Engineer: The site's most distinctive residue is a loop phenylalanine, which the binder surrounds with nonpolar side chains. It belongs to the RNA-binding PUA-like domain-containing protein of bacterial rRNA small subunit methyltransferase F.

Target: MLGYLLERFGIAPSNFNGYEMLETGKSWWLLRKSSHLERTSGFKVFACGMKAFQKVGQFIKPTTRLMQLFGREATRAVMEITGEELRSLAKGEGIPCNLQVENGYVLLRMYGRYDLGLGLLIGGRVQLQIRKTDLQQISIEP

Starting minibinder, 63 residues: MARRRRRRVRIKKTSPLFPEPPPVVQEFIVDVPDELGVSDEELEEIAADLLGALRDRIRRRRR

The two are predicted to dock like this:
């Protein structure tokens, strides 16, 4: 999981010092690194912490919240977008993307500081990969 | 012996990421066998500890 964040986005694994990653269900959860996790021995654990990755079909995808919290640390595959471009994406339209990276996820950023979540780059165009509810709830000001 | 009974415990921590929604949601959802004798207070303590790691990251992101 962390290897992907480093290779694709340049997010150093050291940003996750102090955390554990727990796999349960089709998801991976980020929680405090603590010996107190042993106190859950004998429990059936369905969720613990913040969902950080989720299996979607045959792919493993970083969650929107993971990218909103740790995307500031990204040095690669970051696509700056305008408000007009965001409106186009929200309508389901692709936008052109000139990033020099392989096809795959890119991090959408506004005003150089607001990391919104993921887009999917295929063939020089990016489509939105943020749920409408996660996007509609964001209040962004310059 | 009788099959052990379990109670499902759901603890949800919601932390604002922006001045308005959407918040960061952290969850602790477990089935706890009754025979372990774990109190609700103990479960709240465990959850508070395990869900505590993102506090500083959330605060920095809000700035």
């Amino acid at each position: 999981m962390l290897g992907y964040l480093l290779e694709r986005f340049g997010i150093a694994p050291s940003n996750f010092n102090g955390y554990e990653m727990l796999e349960t269900g089709k998801s991976w959860w980020l929680l405090r690194k603590s010996s107190h996790l042993e106190r859950t021995s004998g429990f059936k654990v369905f969720a613990c912490g913040m969902k950080a990755f989720q299996k979607v079909g045959q792919f493993i995808k970083p969650t929107t919240r993971l990218m909103q919290l740790f995307g500031r640390e990204a040095t690669r595959a970051v696509m700056e977008i305008t408000g007009e471009e965001l409106r186009s994406l929200a309508k389901g339209e692709g936008i052109p993307c000139n990033l020099q990276v392989e096809n795959g996820y890119v991090l959408l950023r506004m005003y150089g500081r607001y990391d919104l979540g993921l887009g999917l780059l295929i063939g020089g165009r990016v489509q939105l990969q943020i749920r409408k509810t996660d996007l509609q709830q964001i209040s962004i000001e310059p | 012996m009788a099959r052990r009974r379990r109670r499902r415990v759901r603890i949800k921590k919601t932390s604002p990421l922006f001045p308005e929604p959407p918040p960061v949601v952290q969850e602790f959802i477990v089935d706890v066998p009754d025979e372990l004798g774990v109190s609700d207070e103990e479960l709240e303590e465990i959850a508070a500890d395990l869900l505590g790691a993102l506090r500083d990251r959330i605060r920095r992101r809000r700035r």

How do they fit together?

Analyst: All structures and binding outcomes here are computed, not measured. That phenylalanine is target Phe43. The binder's second strand pairs with the target strand around Phe46, while its helix runs past target Arg39, Tyr19 and Leu69.

Engineer: The first step mutates the binder with Phe28Ile and Glu42Ser. Is it a stronger or weaker binder?

Analyst: Weaker, by prediction, with no reliable pose. Phe28 rests against target Thr40, Phe43 and Cys48, and Glu42 grazes target Arg39. Smaller side chains may leave gaps, but either mutation could be responsible.

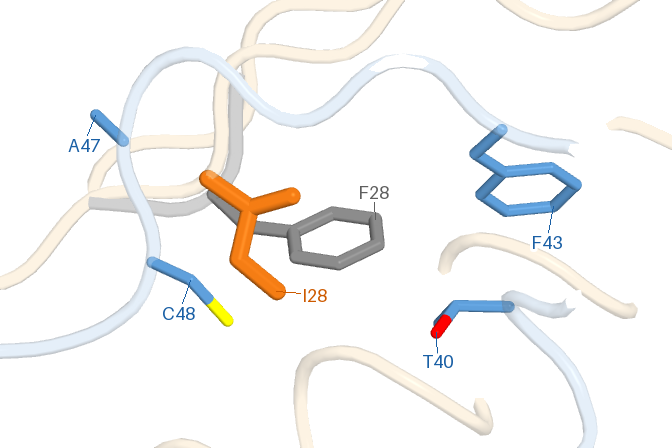
Phe28Ile near target Thr40, Phe43 and Cys48, with the old side chain gray, the new one orange and target residues blue. Each close-up shows one of several predicted models, with close polar atoms joined by dashes; only those that persist from model to model count as bonds in the text.

Engineer: Do Leu36Ala and Leu43Phe tighten or loosen the modelled complex?

Analyst: They loosen it, leaving the placement uncertain. Both binder leucines contact target Phe43, so shrinking one and enlarging the other may spoil the fit around its ring.

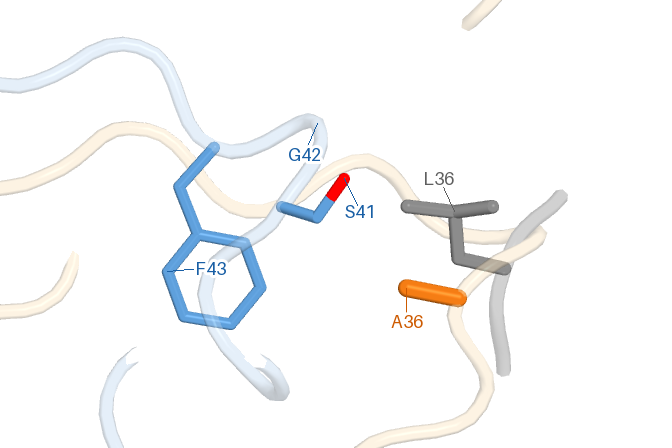
Leu36Ala beside target Ser41, Gly42 and Phe43.

Engineer: Is predicted binding lower or higher after Glu45Asp and Leu54Phe?

Analyst: Essentially the same. Asp45 brushes target Arg39 as Glu45 does. Phe54 keeps leucine's contacts with target Tyr19, Met50 and Phe70 and adds Leu30 and Leu69, while binder Leu51 loses target Gly49. The starting design remains the current lead.

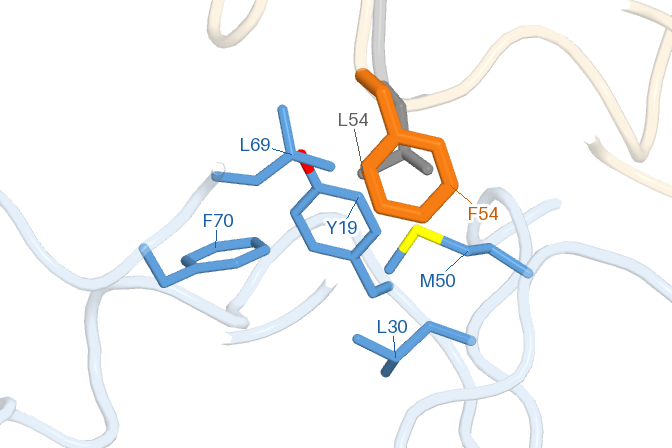
Leu54Phe among target Tyr19, Leu30, Met50, Leu69 and Phe70.

Engineer: Does Leu50Tyr weaken predicted binding?

Analyst: Yes, greatly, and no dependable pose emerges. Leu50 nestles among target Leu31, His36, Leu37 and Cys48, with a backbone hydrogen bond to Arg32. That pocket probably cannot accommodate a large ring with a hydroxyl.

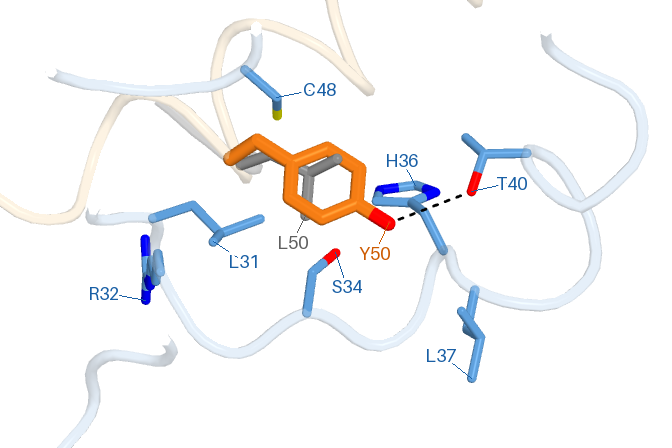
Leu50Tyr among target Leu31, His36, Leu37 and Cys48.

Engineer: Is a variant with Glu27Leu, Arg57Met and Arg61Lys stronger or weaker than the current lead?

Analyst: Far weaker in the model, without a settled pose. Glu27 bonds to target Gly49 through its backbone, and Arg61 to the backbone of target Gln68. Arg57 forms a salt bridge with target Glu73, which methionine cannot do. That is a plausible cause, though not an isolated one.

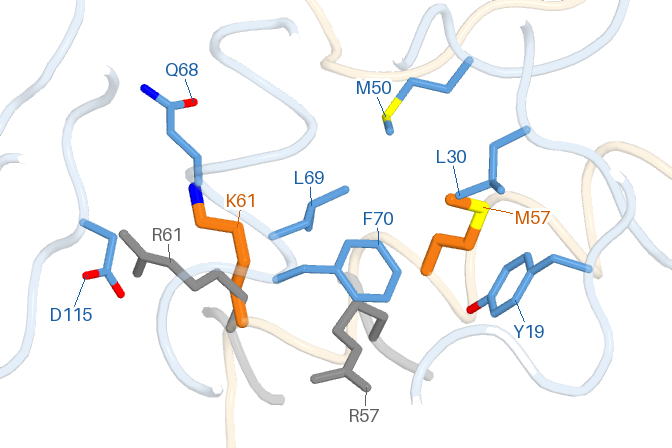
Arg57Met and Arg61Lys, laid onto the earlier pose, near target Gln68, Leu69 and Phe70.

Engineer: What do Asp49Tyr, Arg57Val and Arg63Gln do to the modelled complex?

Analyst: They loosen it severely, and its geometry becomes uncertain. Asp49 hydrogen-bonds to target Ser34, and Arg63's backbone to target Arg113. Valine loses Arg57's charge and its reach across target Leu69 and Phe70, but any of these mutations may contribute.

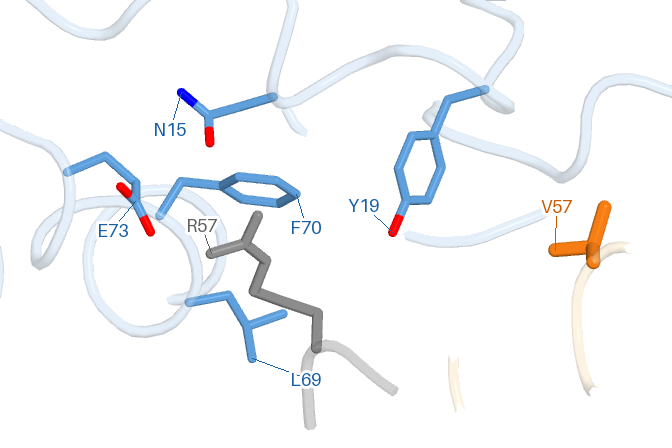
Arg57Val, laid onto the earlier pose, near target Asn15, Leu69, Phe70 and Glu73.

Engineer: Is binding lower or higher after Glu27Asp, Leu36Lys and Ile58Leu?

Analyst: Lower, the model predicts. Asp27 retains the backbone bond to target Gly49. Lys36 still touches target Phe43 and bonds to Ser41's backbone, but brings charge to a nonpolar cluster. Leu58 loses isoleucine's faint touch on target Leu69, and neighboring helix contacts thin out too.

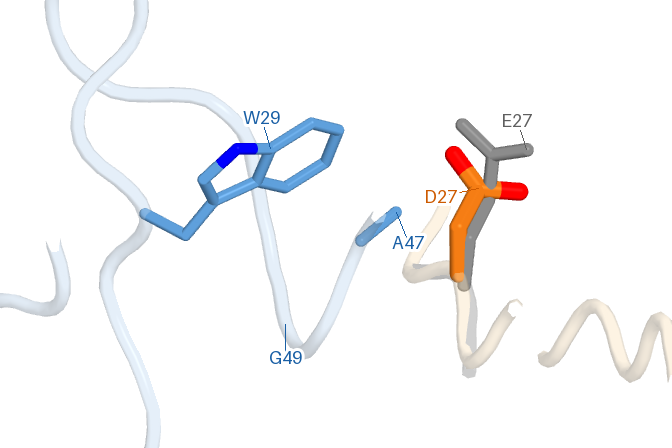
Glu27Asp near target Trp29, Ala47 and Gly49.

Engineer: Do Glu27Tyr and Ile29Glu make it a weaker binder?

Analyst: No, predicted binding is about unchanged, so neither is kept. Tyr27 gains packing against target Trp29, while Glu29 loses packing against target Ala47. Their backbone bonds survive, which may explain the tolerance.

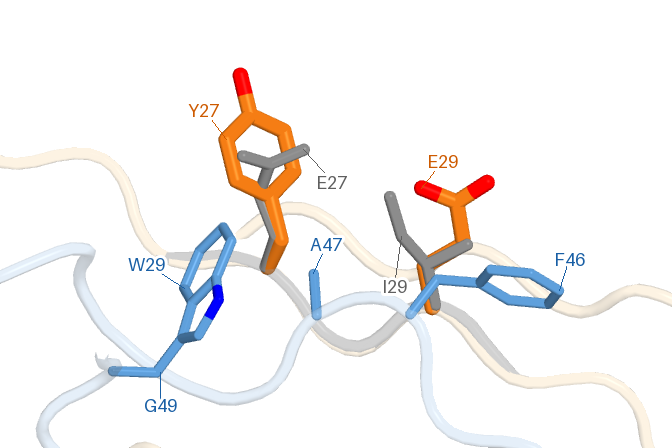
Glu27Tyr and Ile29Glu beside target Trp29, Phe46, Ala47 and Gly49.

Engineer: Is the Val32Arg variant stronger or weaker?

Analyst: Much weaker by prediction, with no trustworthy placement. Val32 sits against target Phe43, where a long, charged side chain probably disrupts the compact nonpolar packing.

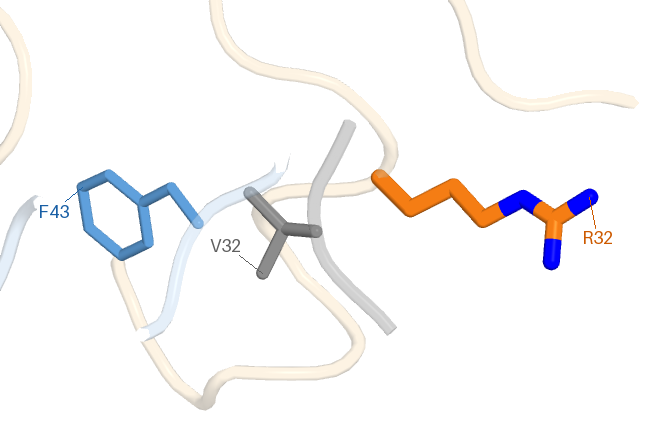
Val32Arg next to target Phe43.

Engineer: Does Leu54Ile tighten or loosen the modelled complex?

Analyst: It tightens it and becomes the current lead. Ile54 keeps target Tyr19 and Met50 and trades Phe70 for Leu69. Binder Asp56 gains a salt bridge with target Arg32, and binder Arg57 a bond to Leu69's backbone. Since the bulkier phenylalanine variant brings no gain, shape seems to matter more than size.

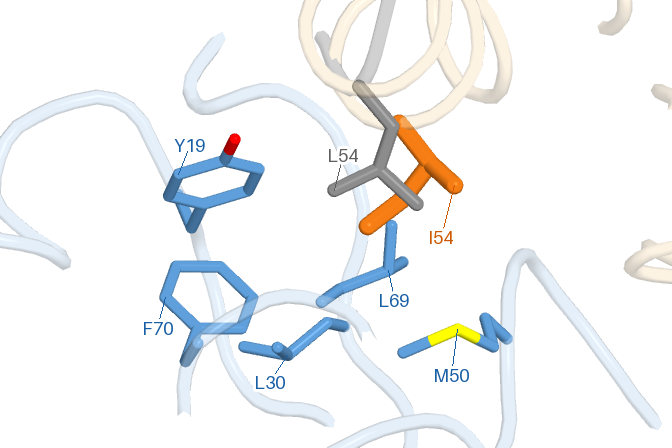
Leu54Ile among target Tyr19, Met50, Leu69 and Phe70.

Engineer: Is predicted binding lower or higher after Asp31Glu?

Analyst: Neither, so aspartate stays. Both acids pair with target Lys44 through the backbone and lean on Phe46, so the extra length seems unimportant, although binder Pro33 loses its contacts.

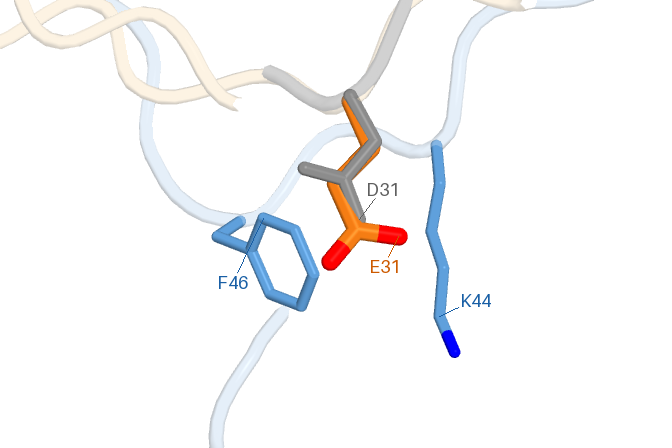
Asp31Glu beside target Lys44 and Phe46.

Engineer: Does Glu42Arg weaken binding?

Analyst: Yes, sharply in the prediction. In the current lead, Glu42 and Glu45 both form salt bridges with target Arg39. Arg42 puts positive charge beside positive charge, and Glu45's bridge also disappears, suggesting that repulsion unsettles this patch.

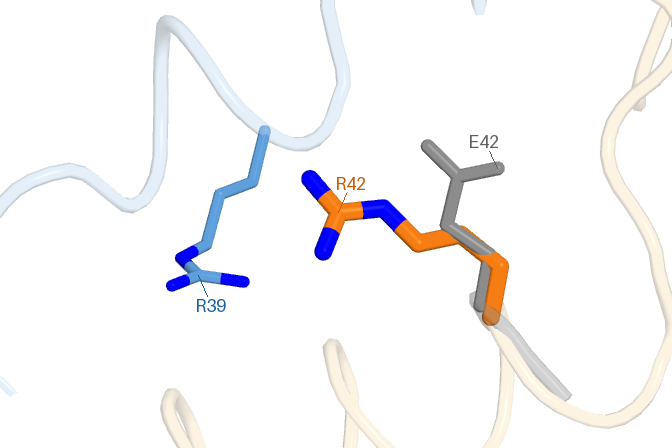
Glu42Arg facing target Arg39.

Engineer: Stronger or weaker with Phe28Leu, Pro33Gly and Leu50Tyr?

Analyst: Far weaker as modelled, and the pose is unresolved. Phe28 contacts target Thr40 and Cys48, and Pro33 contacts target Gly42 and Phe43. Leu50Tyr is already very damaging alone, so this says little about the other mutations.

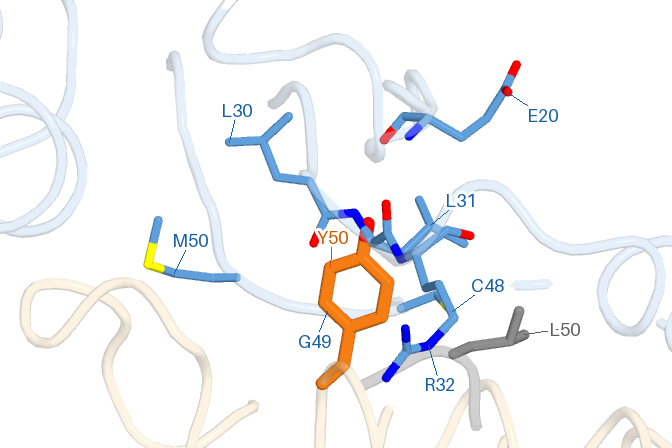
Leu50Tyr, laid onto the earlier pose, near target Leu31, Arg32 and Cys48.

Engineer: Do Leu17Met, Leu50Glu and Ile54Val tighten or loosen the modelled complex?

Analyst: They loosen it greatly, and the binder shifts. Residue 17 moves from target Gln68 to Tyr19 and Arg32. Glu50 keeps only target Cys48, and Val54 leaves its nonpolar patch for target Arg32. The cost of burying charge at position 50 is a likely contributor.

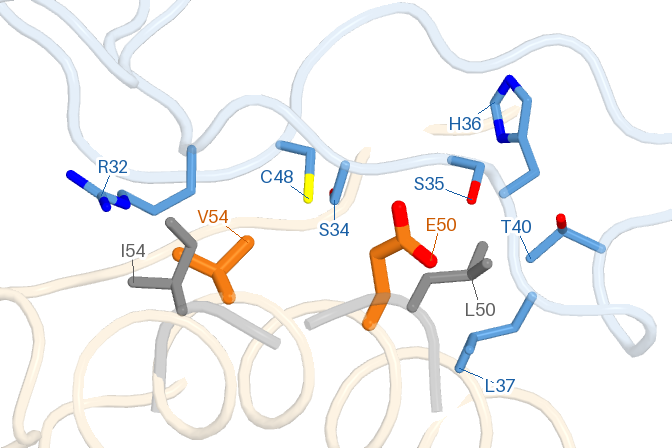
Leu50Glu and Ile54Val, with the old binder laid onto the new pose, near target Arg32, His36, Leu37 and Cys48.

Engineer: Is predicted binding lower or higher after Gln26His?

Analyst: Lower. Histidine touches target Gly49 and Met50 just as glutamine does. Binder Leu51 and Ile54 lose some packing while other contacts appear, so the cause is unclear.

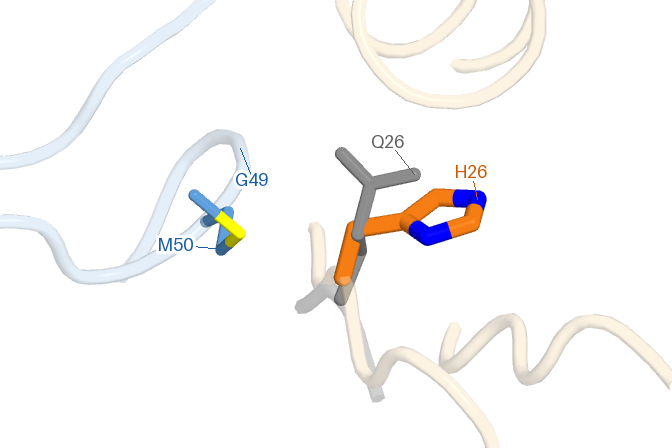
Gln26His beside target Gly49 and Met50.

Engineer: Do Val25Asn, Glu42Asp and Arg61Tyr make it weaker?

Analyst: No, expected binding holds level, and the current lead stands. Residue 25 still only skims target Gly49. Tyr61 exchanges target Gln68 and Leu69 for Arg72. Asp42 preserves the bridge to target Arg39, suggesting that charge matters there more than length.

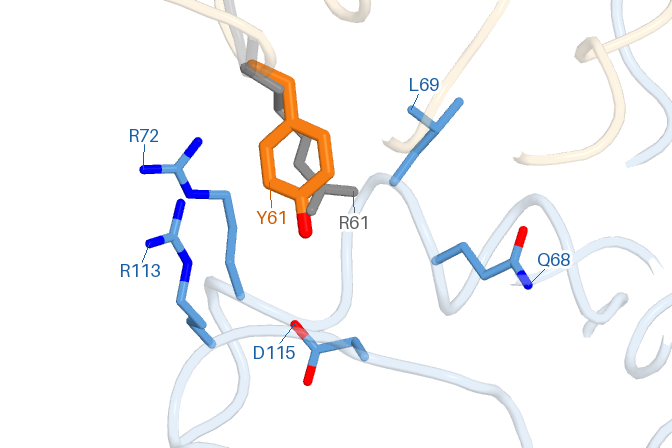
Arg61Tyr near target Gln68, Leu69 and Arg72.

Engineer: Is the variant with Pro21Asn and Pro22His stronger or weaker?

Analyst: Stronger, by prediction, and it becomes the current lead. Pro21 grazes target Gln137, whereas Asn21 lightly touches Asp134, Gln136 and Ile138. His22 replaces packing against target Arg65 with a backbone bond to it and leans on Gln136. Binder Arg61 also gains a salt bridge with target Asp115. Removing the prolines may let the loop settle differently.

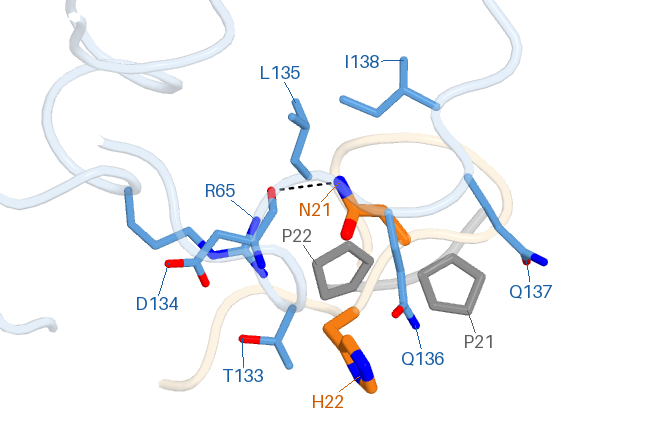
Pro21Asn and Pro22His near target Arg65, Asp134, Gln136, Gln137 and Ile138.

Engineer: Do Arg6Glu, His22Pro and Glu27Tyr tighten or loosen the modelled complex?

Analyst: They tighten it, and all are kept. Glu6 gives up arginine's faint contact with target Gly42 and Lys44. The restored Pro22 keeps the Arg65 bond, so histidine is not needed for that, and binder Asn21 gains a bond to target Gln137's backbone. Tyr27 contacts target Trp29 and Gly49 as Glu27 now does. Its ring may suit tryptophan better, but no mutation can take sole credit.

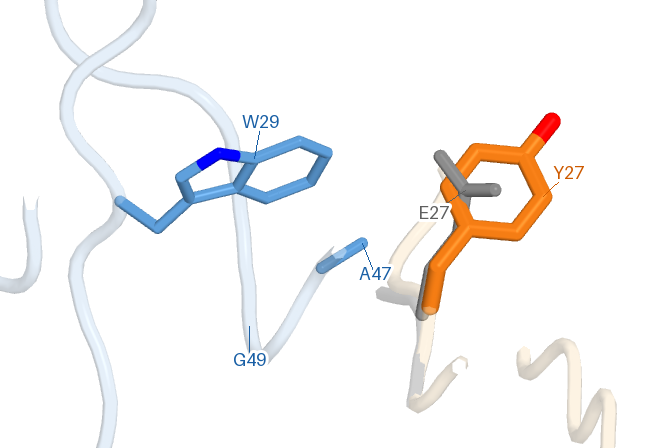
Glu27Tyr beside target Trp29, Ala47 and Gly49.

Engineer: Which design is best overall?

Analyst: That one, carrying Arg6Glu, Pro21Asn, Glu27Tyr and Leu54Ile. It is predicted to bind far better than the start, with a confidently modelled interface.

Final sequence: MARRRERRVRIKKTSPLFPENPPVVQYFIVDVPDELGVSDEELEEIAADLLGAIRDRIRRRRR

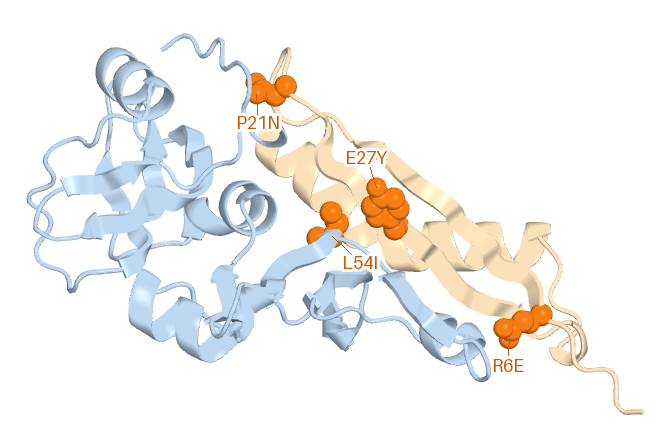
The final complex, target pale blue and binder pale orange, with side chains that differ from the start as orange spheres.

Engineer: So what does this target want from a binder?

Analyst: The predictions favor a strand whose backbone pairs, at binder positions 27, 29 and 31, with the target's edge from Lys44 to Gly49. Those side chains have some latitude. Around target Phe43, they favor nonpolar packing from binder Phe28, Val32, Leu36 and Leu43, with Val32 the one tested alone.

On the helix, they favor leucine at 50, isoleucine at 54 and an acid at 42 facing target Arg39. With less certainty, they support Arg57 toward target Glu73, Asn21 beside target Gln137 and Tyr27 against target Trp29. They disfavor arginine at 32 or 42, tyrosine at 50 and histidine at 26, and probably negative charge in the Leu50 pocket.